The target is a bacterial phosphoglycerate mutase.

Target sequence: MLRSRTPFIPALASLALCGGQALAQDTASVAALVDALQSGGHILYVRHAMTETDYADQVAAKLGDCATQRVLSEAGWQQAKAIGAAISALEIPVGDVVSSEYCRAWQTADLAFGRYRQDAALNFAPAEDYTQSDLDMMSANVATVMTQIPQDGNLVIVGHDDPFEAATGIYPEPQGVAYVIAPRDDGFTVLGRIGPDDWPAS

Starting nanobody (VHH), numbered sequentially along the chain: QVQLQESGGGLVQPGGSLRLSCAASGSSISDYYTGWYRQAPGKQRELVAAIRSGGRKLYADSVKGRFTISRDNAKNTVYLQMNSLKPEDTAVYYCTAMKLLFVPDYWGQGTQVTVSS

Modelled complex:
Amino acid sequence: MLRSRTPFIPALASLALCGGQALAQDTASVAALVDALQSGGHILYVRHAMTETDYADQVAAKLGDCATQRVLSEAGWQQAKAIGAAISALEIPVGDVVSSEYCRAWQTADLAFGRYRQDAALNFAPAEDYTQSDLDMMSANVATVMTQIPQDGNLVIVGHDDPFEAATGIYPEPQGVAYVIAPRDDGFTVLGRIGPDDWPAS
Amino acid sequence: QVQLQESGGGLVQPGGSLRLSCAASGSSISDYYTGWYRQAPGKQRELVAAIRSGGRKLYADSVKGRFTISRDNAKNTVYLQMNSLKPEDTAVYYCTAMKLLFVPDYWGQGTQVTVSS
Repeated sequence: MLRSRTPFIPALASLALCGGQALAQDTASVAALVDALQSGGHILYVRHAMTETDYADQVAAKLGDCATQRVLSEAGWQQAKAIGAAISALEIPVGDVVSSEYCRAWQTADLAFGRYRQDAALNFAPAEDYTQSDLDMMSANVATVMTQIPQDGNLVIVGHDDPFEAATGIYPEPQGVAYVIAPRDDGFTVLGRIGPDDWPAS
Repeated sequence: QVQLQESGGGLVQPGGSLRLSCAASGSSISDYYTGWYRQAPGKQRELVAAIRSGGRKLYADSVKGRFTISRDNAKNTVYLQMNSLKPEDTAVYYCTAMKLLFVPDYWGQGTQVTVSS
């Protein structure tokens, strides 16, 4: 099995692709993940910040119309700003910032980084229950972004739980969690996660 | 370790219904995706349905609208209600538990479902 080690990551233990067996941490430490991000060349997938919890919009939401969509809570606004401030204070180089077309995602990007572009490839499928075709579509779409080699700094993606789960098999919890991803020629490797409250002080 | 035991398979006519059950033991399945795969003769195993605790349900395109997956965490049991059965649903049905979606860690022994006149 191939050990997963990229030239952009300081000395992380290899992923235990060595013999269907995997070595590497089940998750890298937060300190190791911050070191990797400080080096650039990685992808940071952020699940949008906290929303109000009394409204589901999986089918009812209309793109381009925030009034139809589940909104960030006040705590979510503060969380998005705090994530951005932590990333800035740690001097993590941020290249492109890409969000889904849903308001909670691009608003999280805007609050955290002050800039973003939208990409429909990051949208969730508008269904309450999914088929395999829905998951295959979301996985293929997200992969077009998660396999890009960042040209400068890190690529930041602000997205949703369902497309990430479709692509990785991992449910990203809680809202505001960030996953550190190493792009590869033929895919990507998930290195670990940083919870929304787990960013170290500078 | 999780052990999975299926029940409820059998012979049924087209248009009929069956309810499969999968009892888990050894450990709680609440932290797992749980679901059903099936394998027809000469074919590869395919995902039929999956559910995570409190999460969204997933169905194969060919069964959506006819099959319903559910989970009872108190009984550590997963169910598959199969309605409007068709001959192409004939297969061995396997219960699974997965830490990562689509990566089964545990399998049951399987239960045969046969849909025939």

All structures and binding effects here are model predictions, and experiments might show something different.

## Candidate 1: Y33F, L101S, F102G

What happens when the binder loses a hydroxyl through Y33F and two bulky side chains through L101S and F102G?

Result: Predicted affinity is far lower. In the parent sequence, the best design so far, Y33 hydrogen-bonds to target E165, L101 lies against target G169 with a backbone hydrogen bond, and F102 rests on target Q132 and L135. The candidate cannot be placed reliably, and either the missing hydroxyl or the reduced packing could be responsible.

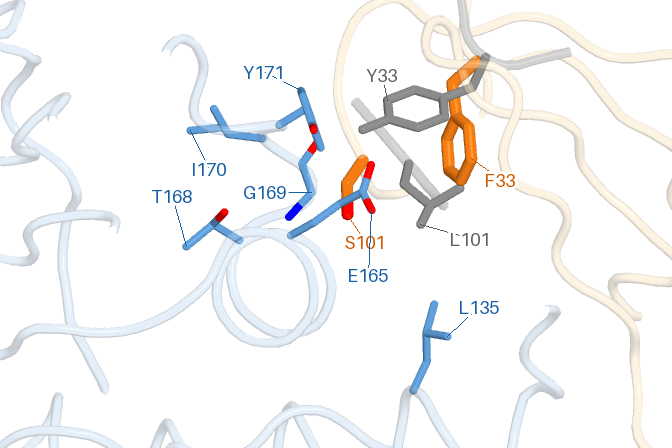
L101S and Y33F on the parent's pose near target E165 and G169, with old side chains gray, new ones orange and target residues blue. Only one of the repeated predictions is pictured each time, with dashes for its possible hydrogen bonds; the text goes by what most predictions agree on, which may be fewer bonds.

## Candidate 2: Y33L, R52D, Y59R

How does the binder respond to Y33L and Y59R together with the charge reversal R52D?

Result: It ranks far lower, with no dependable binding geometry. The parent meets target E165 with a hydrogen bond from Y33 and a salt bridge from R52. Leucine cannot supply that bond, and aspartate would probably repel the glutamate. Y59, whose backbone pairs with target Y130 and Q132, changes too, so the cause is not isolated.

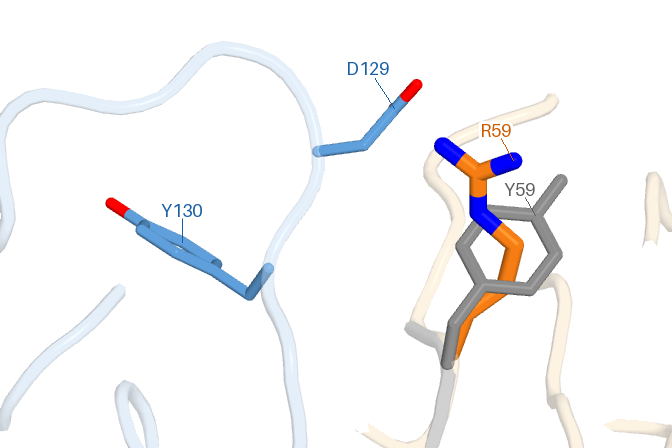
Y59R on the parent's pose, beside target D129 and Y130.

## Candidate 3: R52Q, F102L

What if R52Q removes a charge while F102L trades a ring for a smaller hydrophobic group?

Result: Predicted affinity is about the same, and the parent sequence stays. Q52 replaces the salt bridge to target E165 with a hydrogen bond, while L102 only grazes target Q132 and L135. As the binder shifts, Y33 gains a hydrogen bond to the backbone of target Y171 and L100 reaches target L23, which may offset the losses.

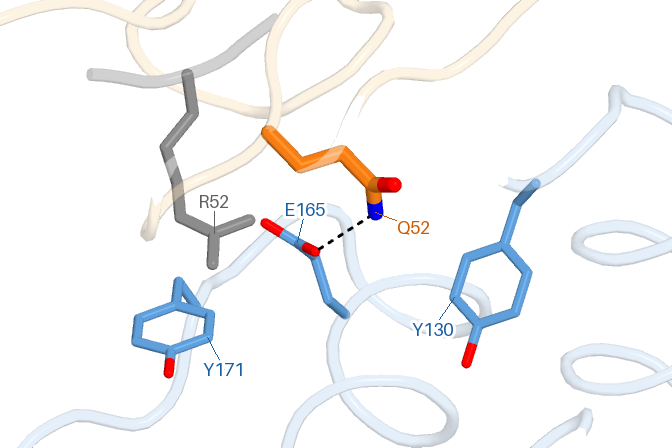
R52Q with target Y130, E165 and Y171.

## Candidate 4: Y59W

Does a larger aromatic ring, Y59W, make a difference?

Result: The candidate ranks about level with the parent and is not kept. Like tyrosine, W59 bonds through its backbone to target Y130 and Q132, which may explain the tolerance. Elsewhere, R52 gains a salt bridge to target D162 while R56 loses its packing against target Q58 and E128.

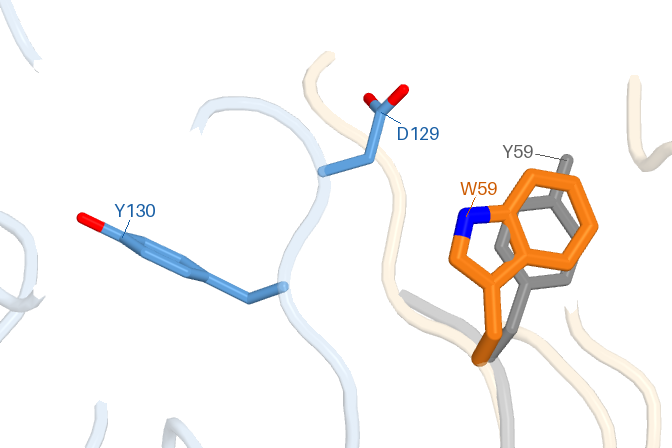
Y59W near target D129 and Y130, with the parent laid onto the new pose.

## Candidate 5: Y33R, R56S, Y59R

Suppose Y33R and Y59R add arginines while R56S takes one away. Which way does the prediction move?

Result: This is expected to be a far weaker binder, and its placement is uncertain. In the parent, R56 lies against target Q58, E128, D129 and Y130 and forms a salt bridge with target D162. Serine seems too short for that role, although replacing the tyrosines may matter as much.

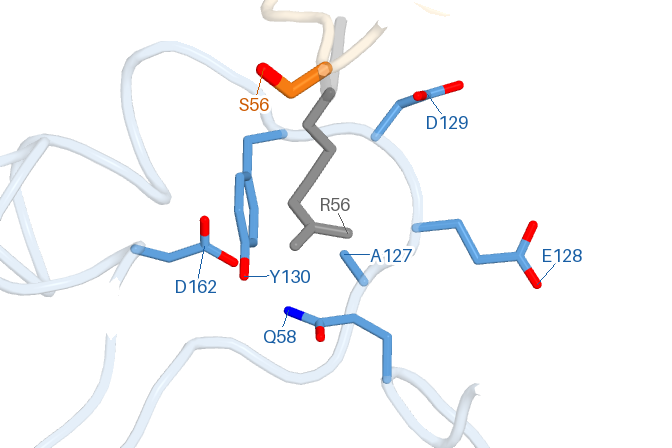
R56S on the parent's pose, among target Q58, E128, D129, Y130 and D162.

## Candidate 6: L101M

What does L101M, one hydrophobic residue for another, do alone?

Result: Predicted affinity is far lower. L101 sits against target G169 and shares a backbone hydrogen bond with it, whereas the methionine candidate has no reliable pose. Methionine offers the same backbone groups, so leucine's compact, branched shape may be what seats this loop.

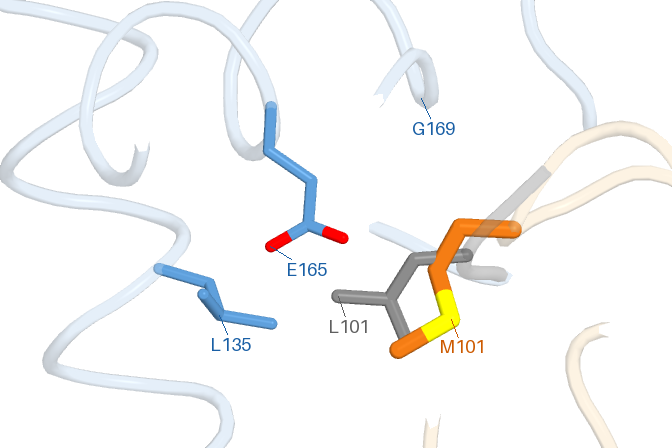
L101M with target L135, E165 and G169.

## Candidate 7: R56S, L100D, L101V

How does R56S fare alongside L100D and L101V?

Result: The candidate ranks far lower and yields no trustworthy complex. It gives up the arginine that pairs with target D162 and shortens the leucine lying on target G169. It also puts a charge where L100 brushes target G169 and I170. Any of these could contribute.

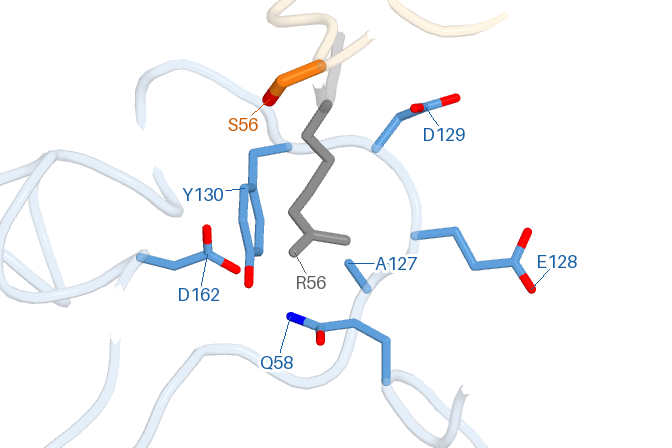
R56S on the parent's pose, with target Q58, Y130 and D162.

## Candidate 8: L58I, K99E

What follows when L58I moves a side-chain branch and K99E reverses a charge?

Result: Predicted affinity is higher, and this becomes the parent sequence. L58 touches target Y130, T131 and L135, but in the shifted pose I58 keeps only the L135 contact. Neither lysine nor glutamate at binder position 99 holds a steady contact here. The contacts do not explain the gain, and neither mutation can be credited alone.

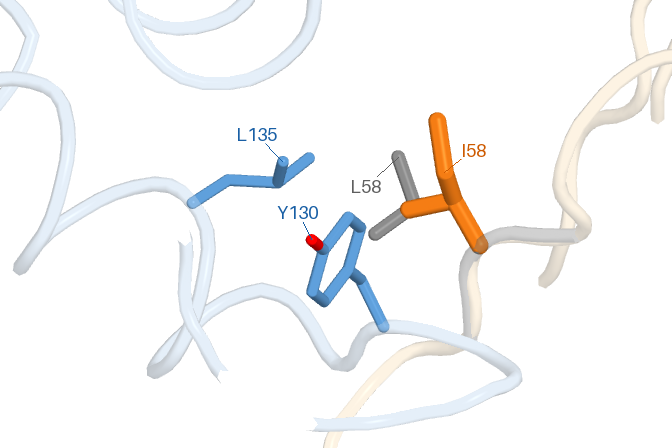
L58I near target Y130 and L135, with the earlier binder laid onto the new pose.

## Candidate 9: I29L, L100I, V103S

Where do the isomer swaps I29L and L100I, combined with the polar V103S, leave the design?

Result: It is expected to be a stronger binder, and all three mutations pass into the parent sequence. Where L100 only skims target G169 and I170, I100 settles against target Q25 and G169. That closer fit is a plausible reason. Binder positions 29 and 103 make no steady contact before or after, but could influence loop shape.

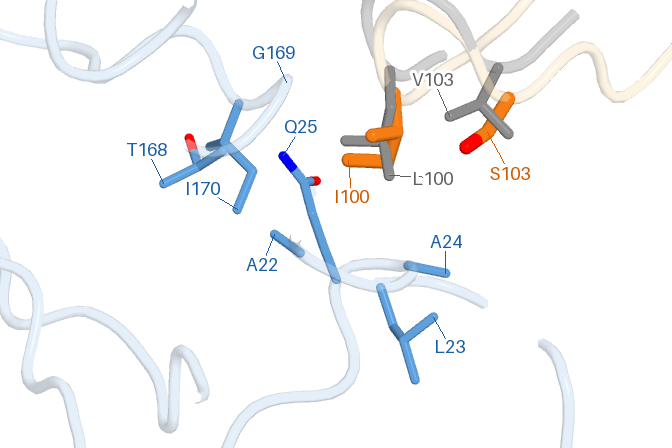
L100I and V103S with target Q25, G169 and I170.

## Candidate 10: Y59N, E99Y

What if Y59N removes one tyrosine and E99Y introduces another?

Result: Predicted affinity is far lower. In the current parent, E99 has come to form a salt bridge with target R3, while Y99 finds no steady partner. N59 retains the backbone bonds to target Y130 and Q132. Losing the charge pair may hurt, but so may losing the ring at position 59.

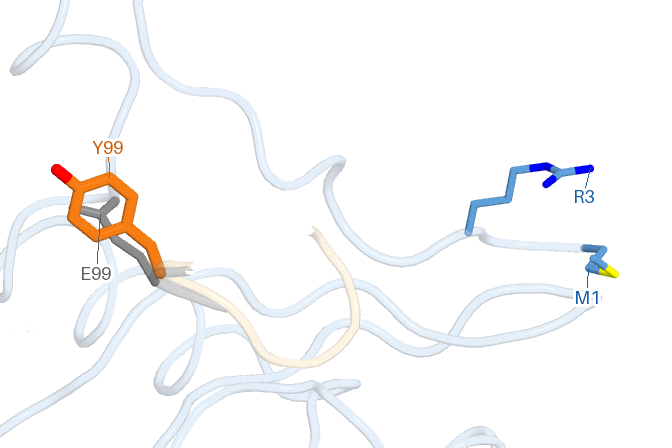
E99Y with target M1 and R3.

## Candidate 11: L101Q

How does a polar amide, L101Q, compare with leucine?

Result: The candidate ranks far lower. Q101 preserves leucine's packing and backbone bond with target G169 and even adds contact with target E165, so these contacts do not account for the drop. One possibility is that partly burying the amide costs more in lost hydration than the packing repays.

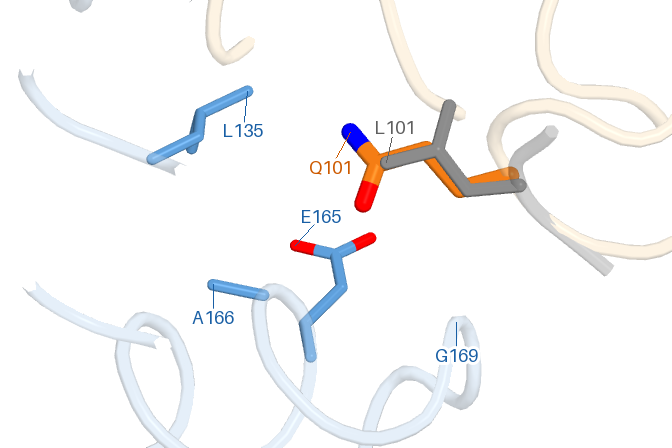
L101Q with target L135, E165 and G169.

## Candidate 12: R52K, K57R, L101G

What comes of two charge-preserving mutations, R52K and K57R, together with L101G?

Result: A far weaker binder is expected, with no well-defined pose. In the parent, R52 rests on target Y171, K57 engages target D129 and Y130, and L101 covers target G169. Glycine removes that side chain and probably loosens the loop. This fits the earlier sensitivity of position 101, though the three effects cannot be separated.

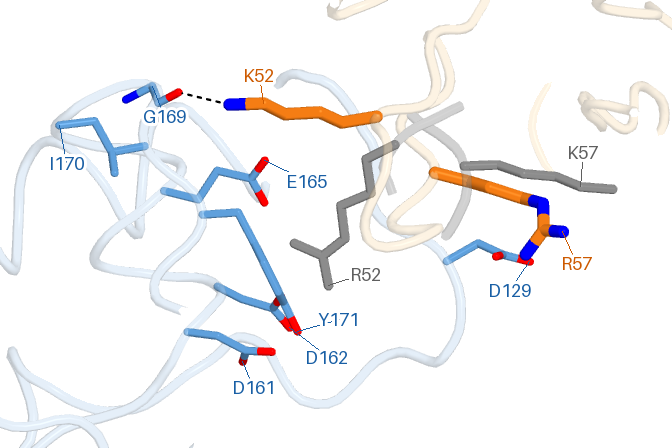
R52K and K57R with target D129, E165 and Y171.

## Candidate 13: Y59K

What does Y59K, a flexible cation in place of a ring, do near acidic target D129?

Result: Predicted affinity is lower. K59 keeps the backbone bonds to target Y130 and Q132, but the binder moves and F102 loses its packing on target L135. Since tryptophan is tolerated here, an aromatic side chain may help hold the binder's orientation.

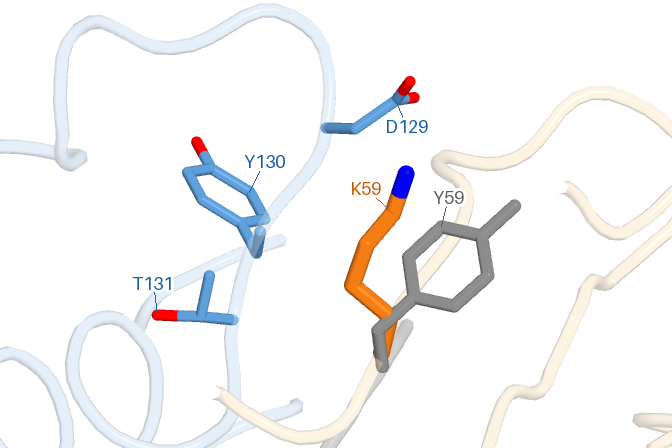
Y59K with target D129, Y130 and T131.

## Candidate 14: F102L

What is the effect of F102L by itself?

Result: The ranking is essentially unchanged, and the parent keeps F102. Phenylalanine lies against target Q132 and L135, which leucine scarcely reaches. The ring's extra contact therefore seems to add little to predicted affinity.

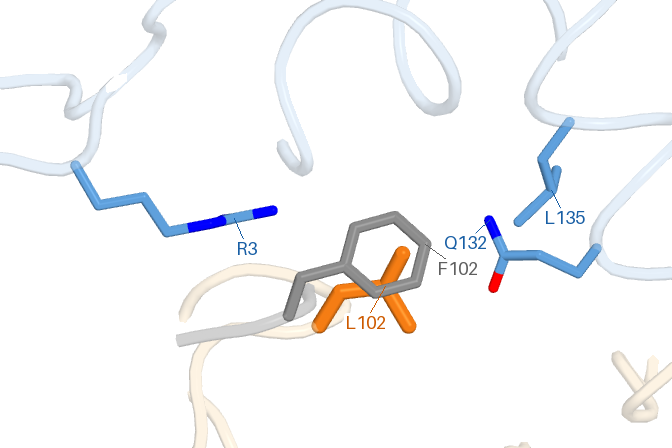
F102L with target R3, Q132 and L135.

## Candidate 15: I100N

Does it matter if I100N turns a hydrophobic side chain polar?

Result: Predicted affinity holds about steady, and I100 stays. Its packing on target Q25 and G169 gives way to faint contact between N100 and target G169 and I170, and F102 slips off target Q132. This casts doubt on I100 packing as the sole reason for the gain in candidate 9.

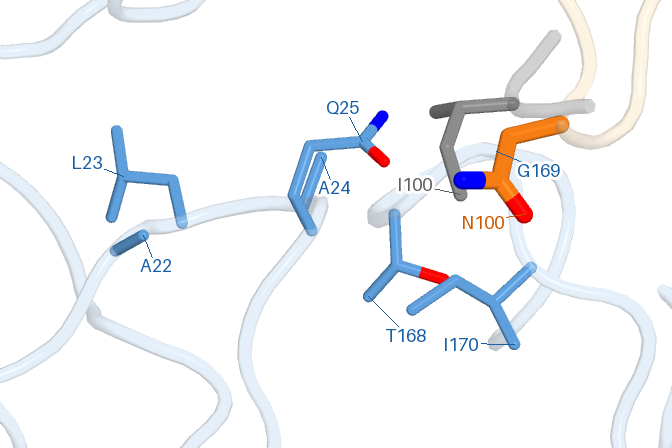
I100N with target Q25, G169 and I170.

## Candidate 16: K57E, E99D, Y106W

How do a charge reversal, K57E, a shorter acid, E99D, and a larger ring, Y106W, add up?

Result: The candidate ranks far lower and cannot be positioned with confidence. E57 would put a negative charge beside target D129, where lysine packs in the parent, and D99 may fall short of the salt bridge to target R3. Both are inferences, and Y106W could contribute even though Y106 has no steady target contact.

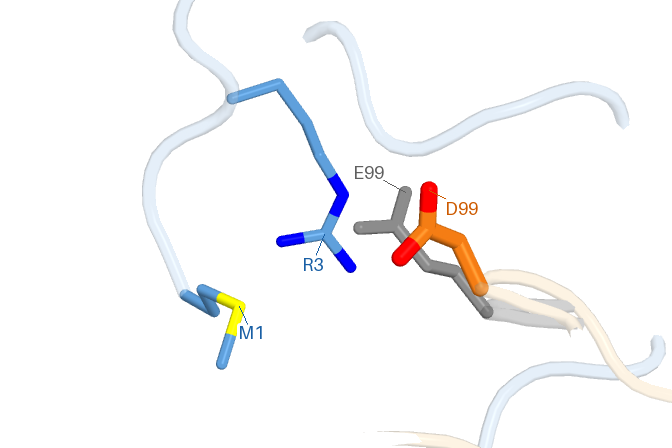
E99D on the parent's pose, with target M1 and R3.

## Candidate 17: K57R

What does K57R do without accompanying mutations?

Result: Predicted affinity is higher, and K57R joins the parent sequence. K57 lies against target D129 and hydrogen-bonds to it through the backbone. R57 instead forms a salt bridge with that aspartate, keeping the packing and the backbone bond to target Y130. Arginine's longer reach and broad charged tip probably suit the carboxylate. The pose also shifts, and binder G54 gains a backbone hydrogen bond to target Y171.

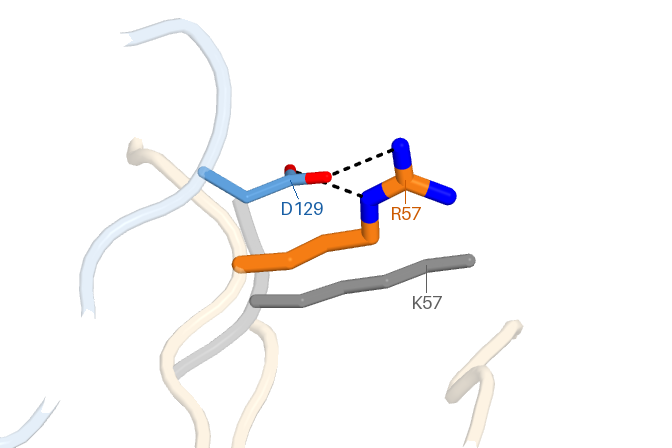
K57R with target D129.

## Candidate 18: I100D, L101Y

What happens when I100D and L101Y place an acid and an aromatic ring side by side?

Result: This is expected to be a far weaker binder. D100 hardly meets target G169, where I100 packs, and Y101 rests on target L135 and E165 without leucine's backbone bond to G169. Binder G54 loses its bond to target Y171, and F102 moves from target Q132 and L135 to G169. New contacts, including a salt bridge from R52 to target E165, apparently do not compensate.

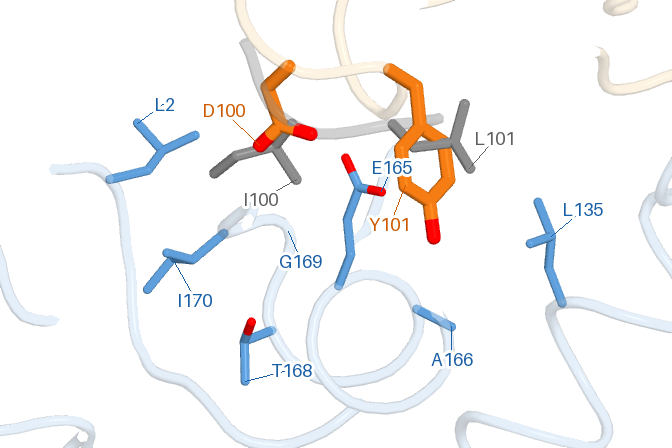
L101Y and I100D with target L135, E165 and G169.

## What the predictions favor

The best design is candidate 17, which carries I29L, K57R, L58I, K99E, L100I and V103S. It ranks far higher than the starting nanobody, and its interface is modelled with confidence.

Final sequence: QVQLQESGGGLVQPGGSLRLSCAASGSSLSDYYTGWYRQAPGKQRELVAAIRSGGRRIYADSVKGRFTISRDNAKNTVYLQMNSLKPEDTAVYYCTAMEILFSPDYWGQGTQVTVSS

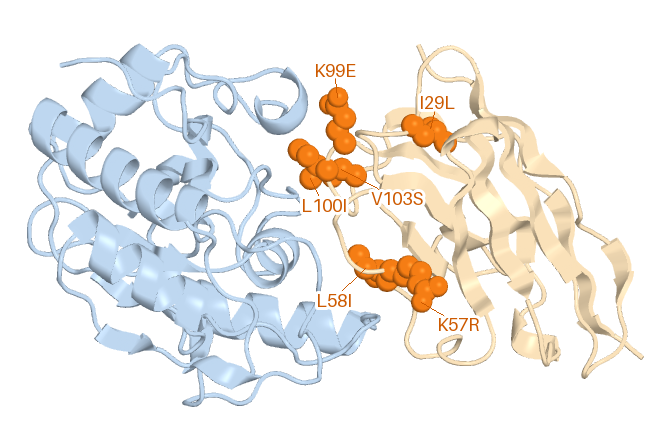
The final complex, with the target pale blue, the binder pale orange and side chains that differ from the start as orange spheres.

The predictions favor a binder that meets this acidic surface with positive charge from CDR2: R56 pairs with target D162, R57 with target D129 and R52, in the final pose, with target E173. Arginine at 57 is the only gain traced to a single mutation, while position 52 accepts glutamine, at least alongside F102L.

Hydrogen bonds appear to set the alignment. The backbone of binder position 59 pairs with target Y130 and Q132, and an aromatic side chain there fares best. Y33 bonds to target E165, and framework D61, never mutated, bonds to target T131 and S133.

In CDR3, the clearest preference is leucine at 101 against target G169, since even methionine lowers predicted affinity sharply. Its neighbors are more forgiving, accepting asparagine at 100 or leucine at 102. Binder I58, against target L135, and E99 are favored as a pair.

The predictions argue against replacing L101 or putting lysine at 59. More tentatively, because these mutations come only in combinations, they also disfavor replacing Y33, shortening R56, changing E99 to tyrosine or aspartate, and placing acids at binder positions 52, 57 or 100.